Designing a minibinder against arsenate reductase ArsC

The chosen site on ArsC, a bacterial enzyme that reduces arsenate to arsenite, mixes hydrophobic and aromatic side chains with charged and polar ones on neighboring helices. A binder has to cover the greasy parts without burying polar groups that are left with no partner.

Target sequence: MKKIAFICTHNSCRSQISEALAKLYNKGEFKIFSAGTHLKNEINPDAIRLMKEIYNIDMSKSQKPKLIEDIGKVDYVVSMGCGVVCPSMDYNYEYIEWSIDDPSGKDDSYFKKIISELDSKIRNFLDSI

Starting binder, 63 residues: GPSRDLSQLTPIELLELADRDEDQDEAVRAEIRRRLAAAFENVRKLYQNALRILDEIARRRNQ

In silico complex, binder last:
Amino acid sequence: MKKIAFICTHNSCRSQISEALAKLYNKGEFKIFSAGTHLKNEINPDAIRLMKEIYNIDMSKSQKPKLIEDIGKVDYVVSMGCGVVCPSMDYNYEYIEWSIDDPSGKDDSYFKKIISELDSKIRNFLDSI
Amino acid sequence: GPSRDLSQLTPIELLELADRDEDQDEAVRAEIRRRLAAAFENVRKLYQNALRILDEIARRRNQ
Repeated sequence: MKKIAFICTHNSCRSQISEALAKLYNKGEFKIFSAGTHLKNEINPDAIRLMKEIYNIDMSKSQKPKLIEDIGKVDYVVSMGCGVVCPSMDYNYEYIEWSIDDPSGKDDSYFKKIISELDSKIRNFLDSI
Repeated sequence: GPSRDLSQLTPIELLELADRDEDQDEAVRAEIRRRLAAAFENVRKLYQNALRILDEIARRRNQ
């Protein structure tokens, strides 16, 4: 089973949303993780609210901020607009970088735009591998 | 402008389209029902929730 990690600096917003969306669209082929390098204490509250309202996913029940070293070996690393290097990964994996703006602190319209961008990229990514 | 291919829209984009253009309500519902019919368990609740949101949008228009 292929393993995918979504990475951003704090593992509080973009990578958490990506984990939730990838789990949503996963047909049992993948194991999905997210992580960061400098954690925040919680998942972004606007991300939790919007994912629950629209996608019916409560990230606060099933996800939490995690460090890269906590997730083990993976086959795919997807980094989001932060250029994060995964220093604990001295094995073969595929590295992909997505240029996705950080919606933290923005209004709901902008936040939804970023969620939609992630939705499209994740569906296309899962279909391509 | 001309109708776009609804099969490419995200759930958020579908709901926003129906909210801003009532003439698209039936087309959006048809696309959501098509996705729901093909949905495996993980996405089923998403599209059931989307239909509920569309009902609320339509109700607000009829006040």

All structures and outcomes here were computed, with a model judging each interface, and nothing was measured. Each variant was compared with the template, meaning the best design up to that point. Edits always refer to binder residues.

1. The first variant combined I12→V, L15→S, F40→K and L46→I. In helix 1, I12 had packed against target I54, Y55, K112 and I115, while L15 grazed I54. Loop residue F40 had rested on target Y25, N26 and K27, and L46, in helix 3, on Y55. Computed binding went down sharply, and no reliable pose emerged. Shrinking or reshaping so many hydrophobic side chains probably spoiled the fit, though no single edit could be blamed.

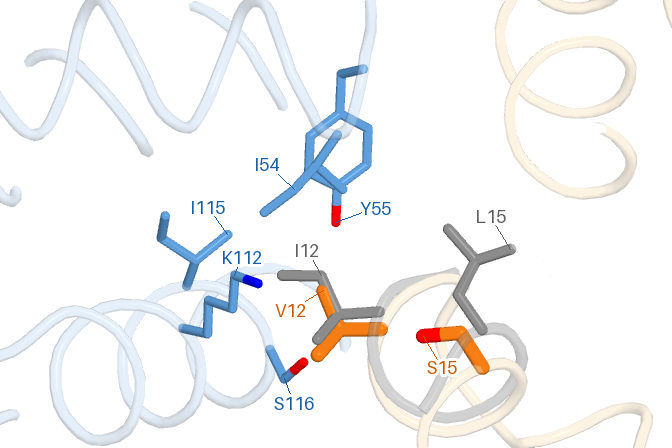
I12→V and L15→S near target I54, Y55, K112 and I115, with old side chains in gray, new ones in orange and target residues in blue. Here and below, any dashes link polar atoms that lie close in one sampled model; a bond that most other predictions lack is treated as absent in the text.

2. Next came T10→D, I12→L, N42→L and V43→I. Loop residue T10 had hydrogen-bonded to target S116 and touched D119, and I12 had sat against target I54 and Y55. In helix 3, N42 and V43 had both met target L24, with V43 also reaching Y25. The variant ranked far lower and could not be placed with confidence. An aspartate beside target D119 may have been repelled, among other possible causes.

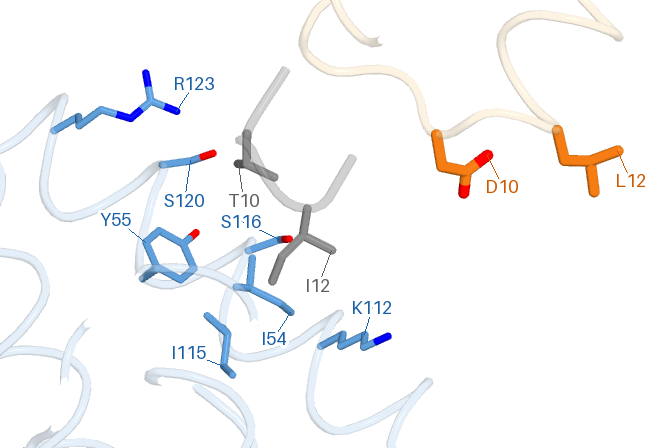
T10→D and I12→L, overlaid on the template's pose, near target I54, Y55 and S116.

3. I12→L was paired with E13→D, L15→Y and F40→Q. I12 and F40 had made the contacts described above, while E13 brushed target S116 and L15 brushed target I54. The calculation strongly disfavored the set. D13 hydrogen-bonded to target S116 and N42 to the L24 backbone, but L12 lost target Y55 and I115, and Q40 kept only K27. Binder N49 also lost its hydrogen bonds to the target backbone. The new bonds apparently could not offset these losses.

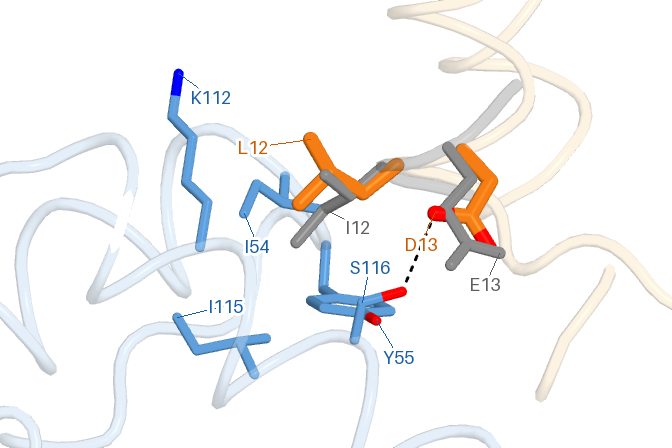
I12→L and E13→D with target I54, Y55, I115 and S116.

4. L46→F changed only the leucine lying against target Y55. It ranked far lower, with no trustworthy pose. Aromatic rings can pack well together, but this spot seemed particular about shape, and the rigid ring may not have fitted.

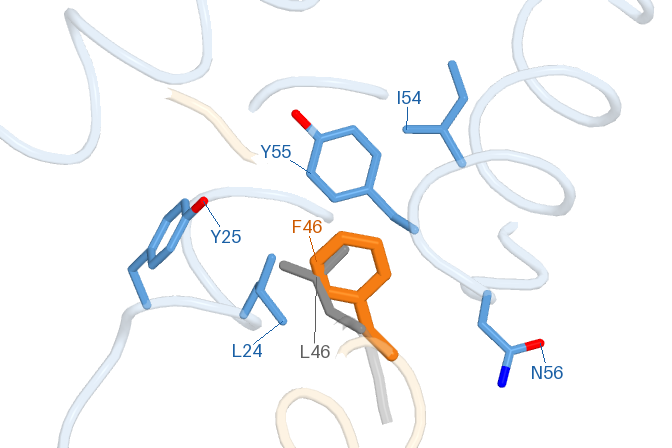
L46→F beside target Y25, I54 and Y55.

5. N42→P replaced an asparagine that touched target L24. Computed binding went up, and this variant became the template. P42 still packed on target L24, while binder F40 lost target Y25 and N26, so the contacts did not explain the gain. Proline is often comfortable at the start of a helix and may have steadied helix 3.

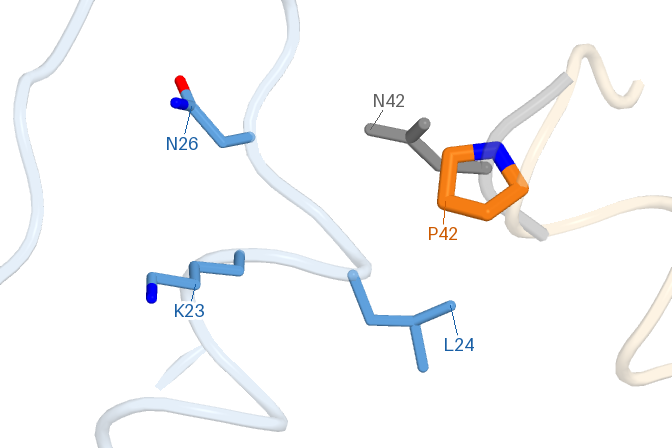
N42→P near target K23, L24 and N26.

6. E13→D shortened the acidic side chain that skimmed target S116. The ranking was essentially unchanged, and the edit was not kept. D13 hydrogen-bonded to that serine, and binder I12 now touched it too. An exposed hydrogen bond competes with water, which may be why it added so little.

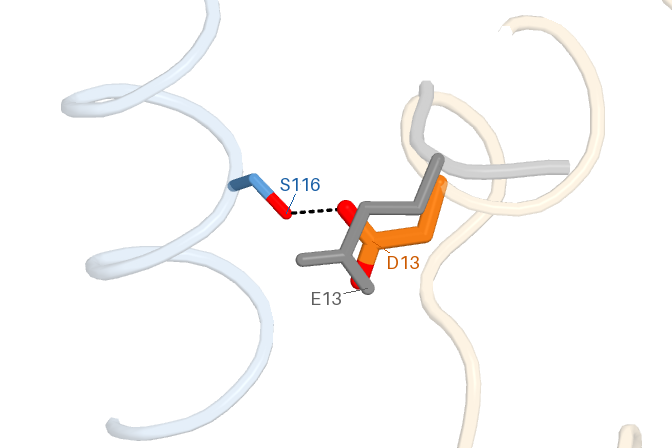
E13→D next to target S116.

7. E16→M swapped out a helix 1 glutamate at the fringe of target K112. This variant ranked lower. M16 found no lasting contact, although binder I12 picked up target S116. The glutamate had probably offered a useful attraction to the lysine despite hardly touching it.

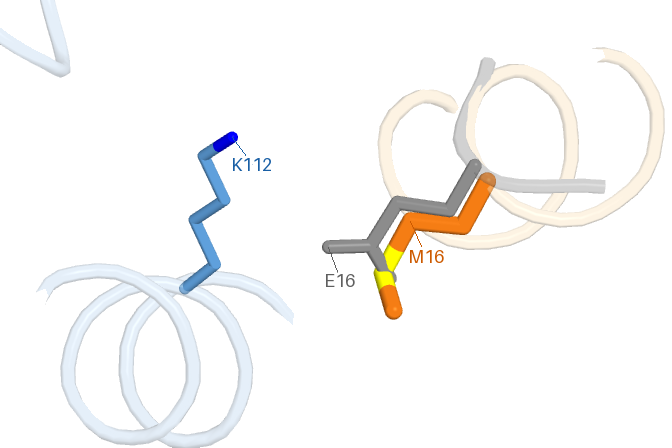
E16→M near target K112.

8. V43→A trimmed the valine packed against target L24 and Y25. Computed binding fell steeply. A43 only grazed target L24 and no longer reached Y25, suggesting that a methyl group was too small to cover this surface.

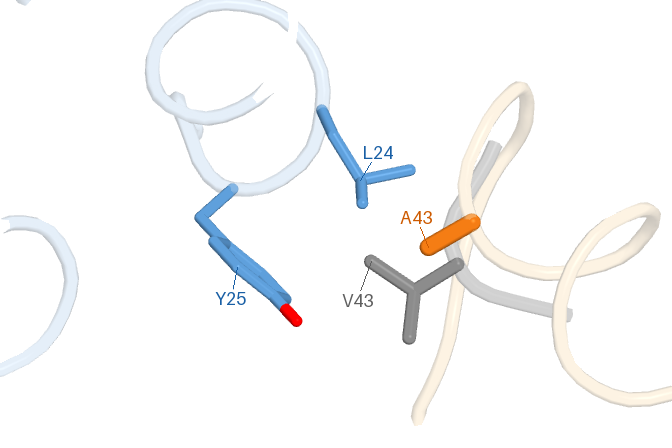
V43→A facing target L24 and Y25.

9. E16→L, P42→A, N49→S and I53→T came together. E16 had been near target K112, and P42 on target L24. In helix 3, N49 had hydrogen-bonded to the backbone of target E53 and I54 and touched N56, while binder I53 lightly contacted target E53 and I54. The combination was heavily disfavored and gave no dependable pose. Serine may have been too short for those backbone bonds, but the other edits clouded the cause.

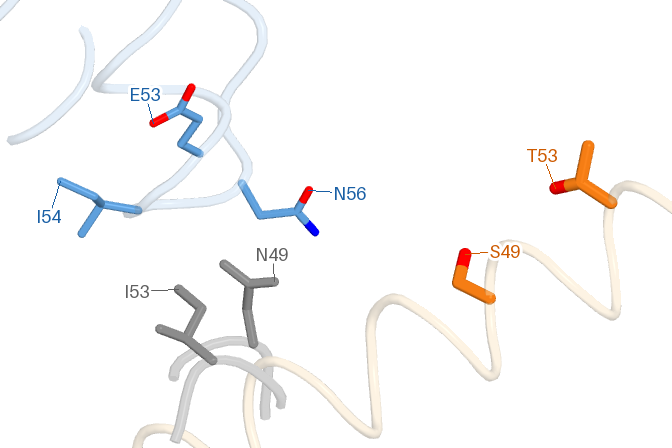
N49→S and I53→T, overlaid on the template's pose, near target E53, I54 and N56.

10. This variant carried E13→M, L15→M, F40→Y and P42→E. E13 and L15 had only brushed target S116 and I54, respectively, F40 had no stable contact in this template, and P42 lay on target L24. It ranked much lower, and the model settled on no pose. The modest contacts at stake did not account for so large a drop.

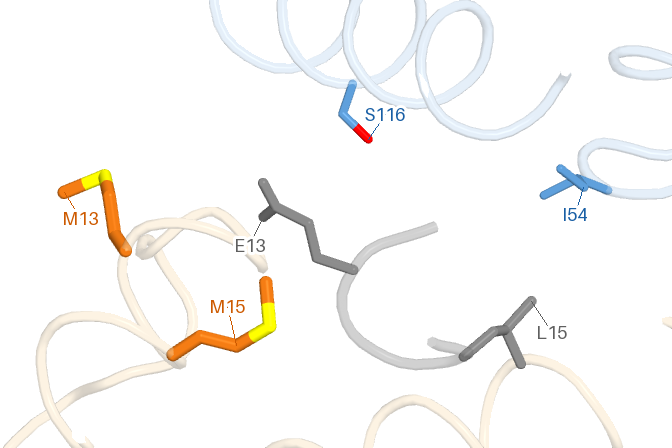
E13→M and L15→M, overlaid on the template's pose, near target I54 and S116.

11. V43→R put a long, charged side chain where valine had covered target L24 and Y25. Computed binding held about level, so the template stayed. R43 kept both contacts and hydrogen-bonded to the target L24 backbone. Its aliphatic stem likely stood in for valine, supplying the bulk that alanine lacked.

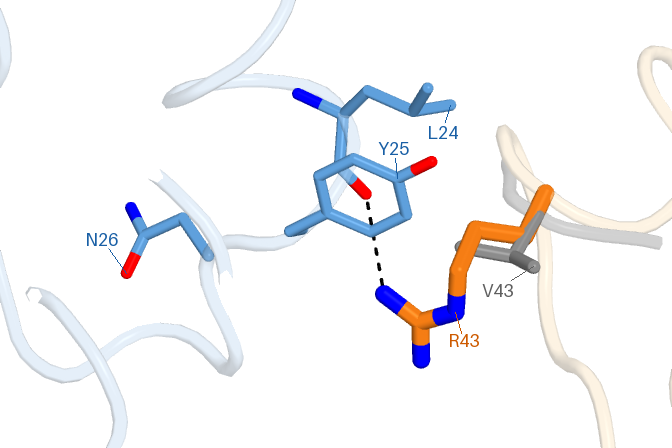
V43→R with target L24, Y25 and N26.

12. E16→I again replaced the glutamate near target K112. The calculation disfavored it. I16 made no persistent contact, and binder P11 lost target Y55, while I12 gained S116. As with methionine, giving up the negative charge was a plausible cause.

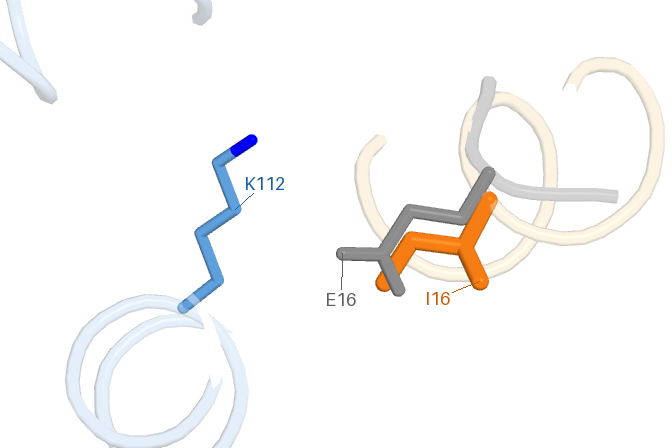
E16→I near target K112.

13. E13→D was combined with F40→N, P42→N and V43→Q. E13 had skimmed target S116, F40 had lacked a steady partner, P42 had touched target L24, and V43 had covered L24 and Y25. The variant ranked higher and became the template, with position 42 back to its original asparagine. Q43 packed on target L24 and hydrogen-bonded to its backbone, N40 and N42 made only light contacts, and D13 bonded to target S116. Elsewhere, the binder's Q8 backbone bonded to target R123, and I12 reached S116. The added polar contacts may have helped jointly, since E13→D alone had been neutral and the other edits were not isolated.

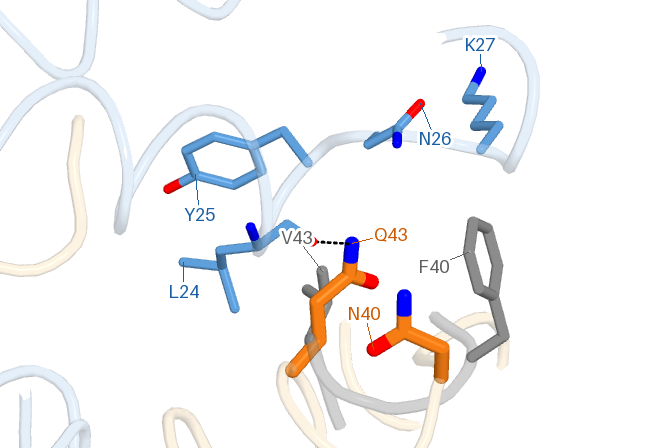
V43→Q and F40→N near target L24, Y25, N26 and K27.

14. The next edits were Q8→N, I12→R, D13→L and L46→I. Q8 had bonded through its backbone to target R123, I12 had filled the patch around target I54 and I115, D13 had bonded to S116, and L46 had leaned on Y55. Computed binding dropped a long way, leaving no credible pose. Arginine in a largely hydrophobic patch beside target K112 was one likely culprit.

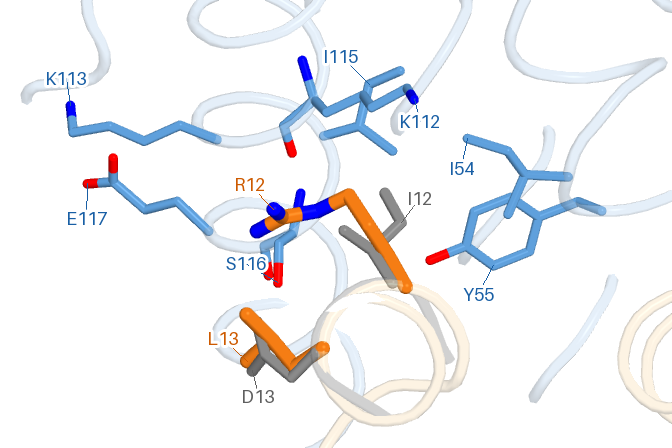
I12→R and D13→L, overlaid on the template's pose, near target I54, Y55, K112, I115 and S116.

15. P11→K replaced the helix 1 proline that sat against target Y55. The variant ranked far lower and had no reliable placement. A flexible, charged lysine probably could not reproduce the compact ring's packing on tyrosine, or its hold on the local backbone.

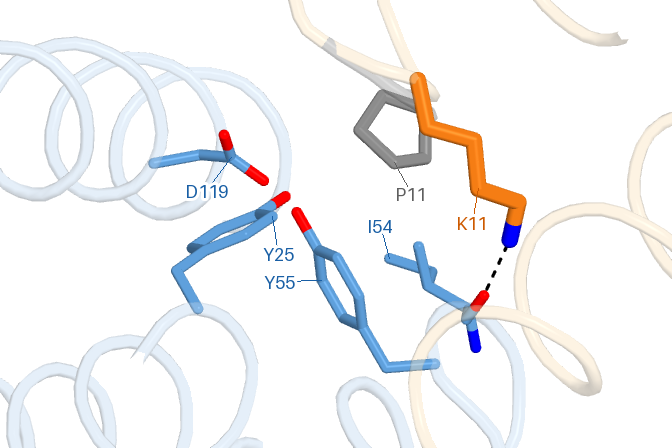
P11→K near target Y25, I54, Y55 and D119.

16. S7→P, P11→R, I12→K and L46→M were made at once. Loop residue S7 had grazed target R123, while P11, I12 and L46 had all contacted target Y55. The calculation strongly disfavored the result and found no convincing pose. Replacing all of that tyrosine's partners, partly with positive charges, plausibly dismantled the hydrophobic center.

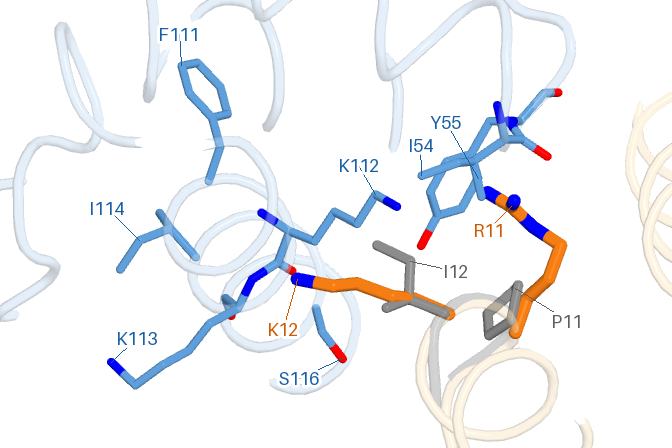
I12→K and P11→R, overlaid on the template's pose, near target I54, Y55 and K112.

Variant 13 was the best overall. It ranked far higher than the start, from which it differed by E13→D, F40→N and V43→Q, and its interface was predicted with confidence.

Final sequence: GPSRDLSQLTPIDLLELADRDEDQDEAVRAEIRRRLAAANENQRKLYQNALRILDEIARRRNQ

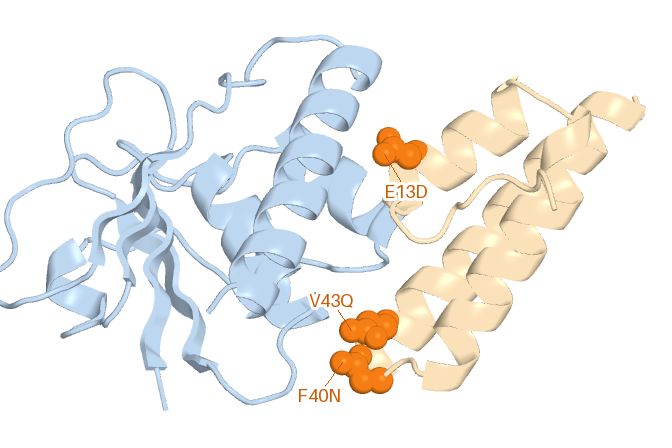
The final complex, with the target in pale blue, the binder in pale orange and side chains that differ from the start as orange spheres.

The predictions favored a close-fitting hydrophobic center, with binder P11, I12 and L46 on target Y55 and I12 also reaching I54 and I115. Around it, they favored polar partners: binder T10 and D13 for target S116, N49 for the backbone of target E53 and I54, and an acidic E16 near target K112. Position 43 needed enough bulk to cover target L24, and could be polar if it also bonded to the backbone there, as glutamine did. The things to avoid were lysine at 11, phenylalanine at 46, alanine at 43 and hydrophobic residues at 16. Every variant that altered I12 also ranked far lower, although that residue was never changed alone.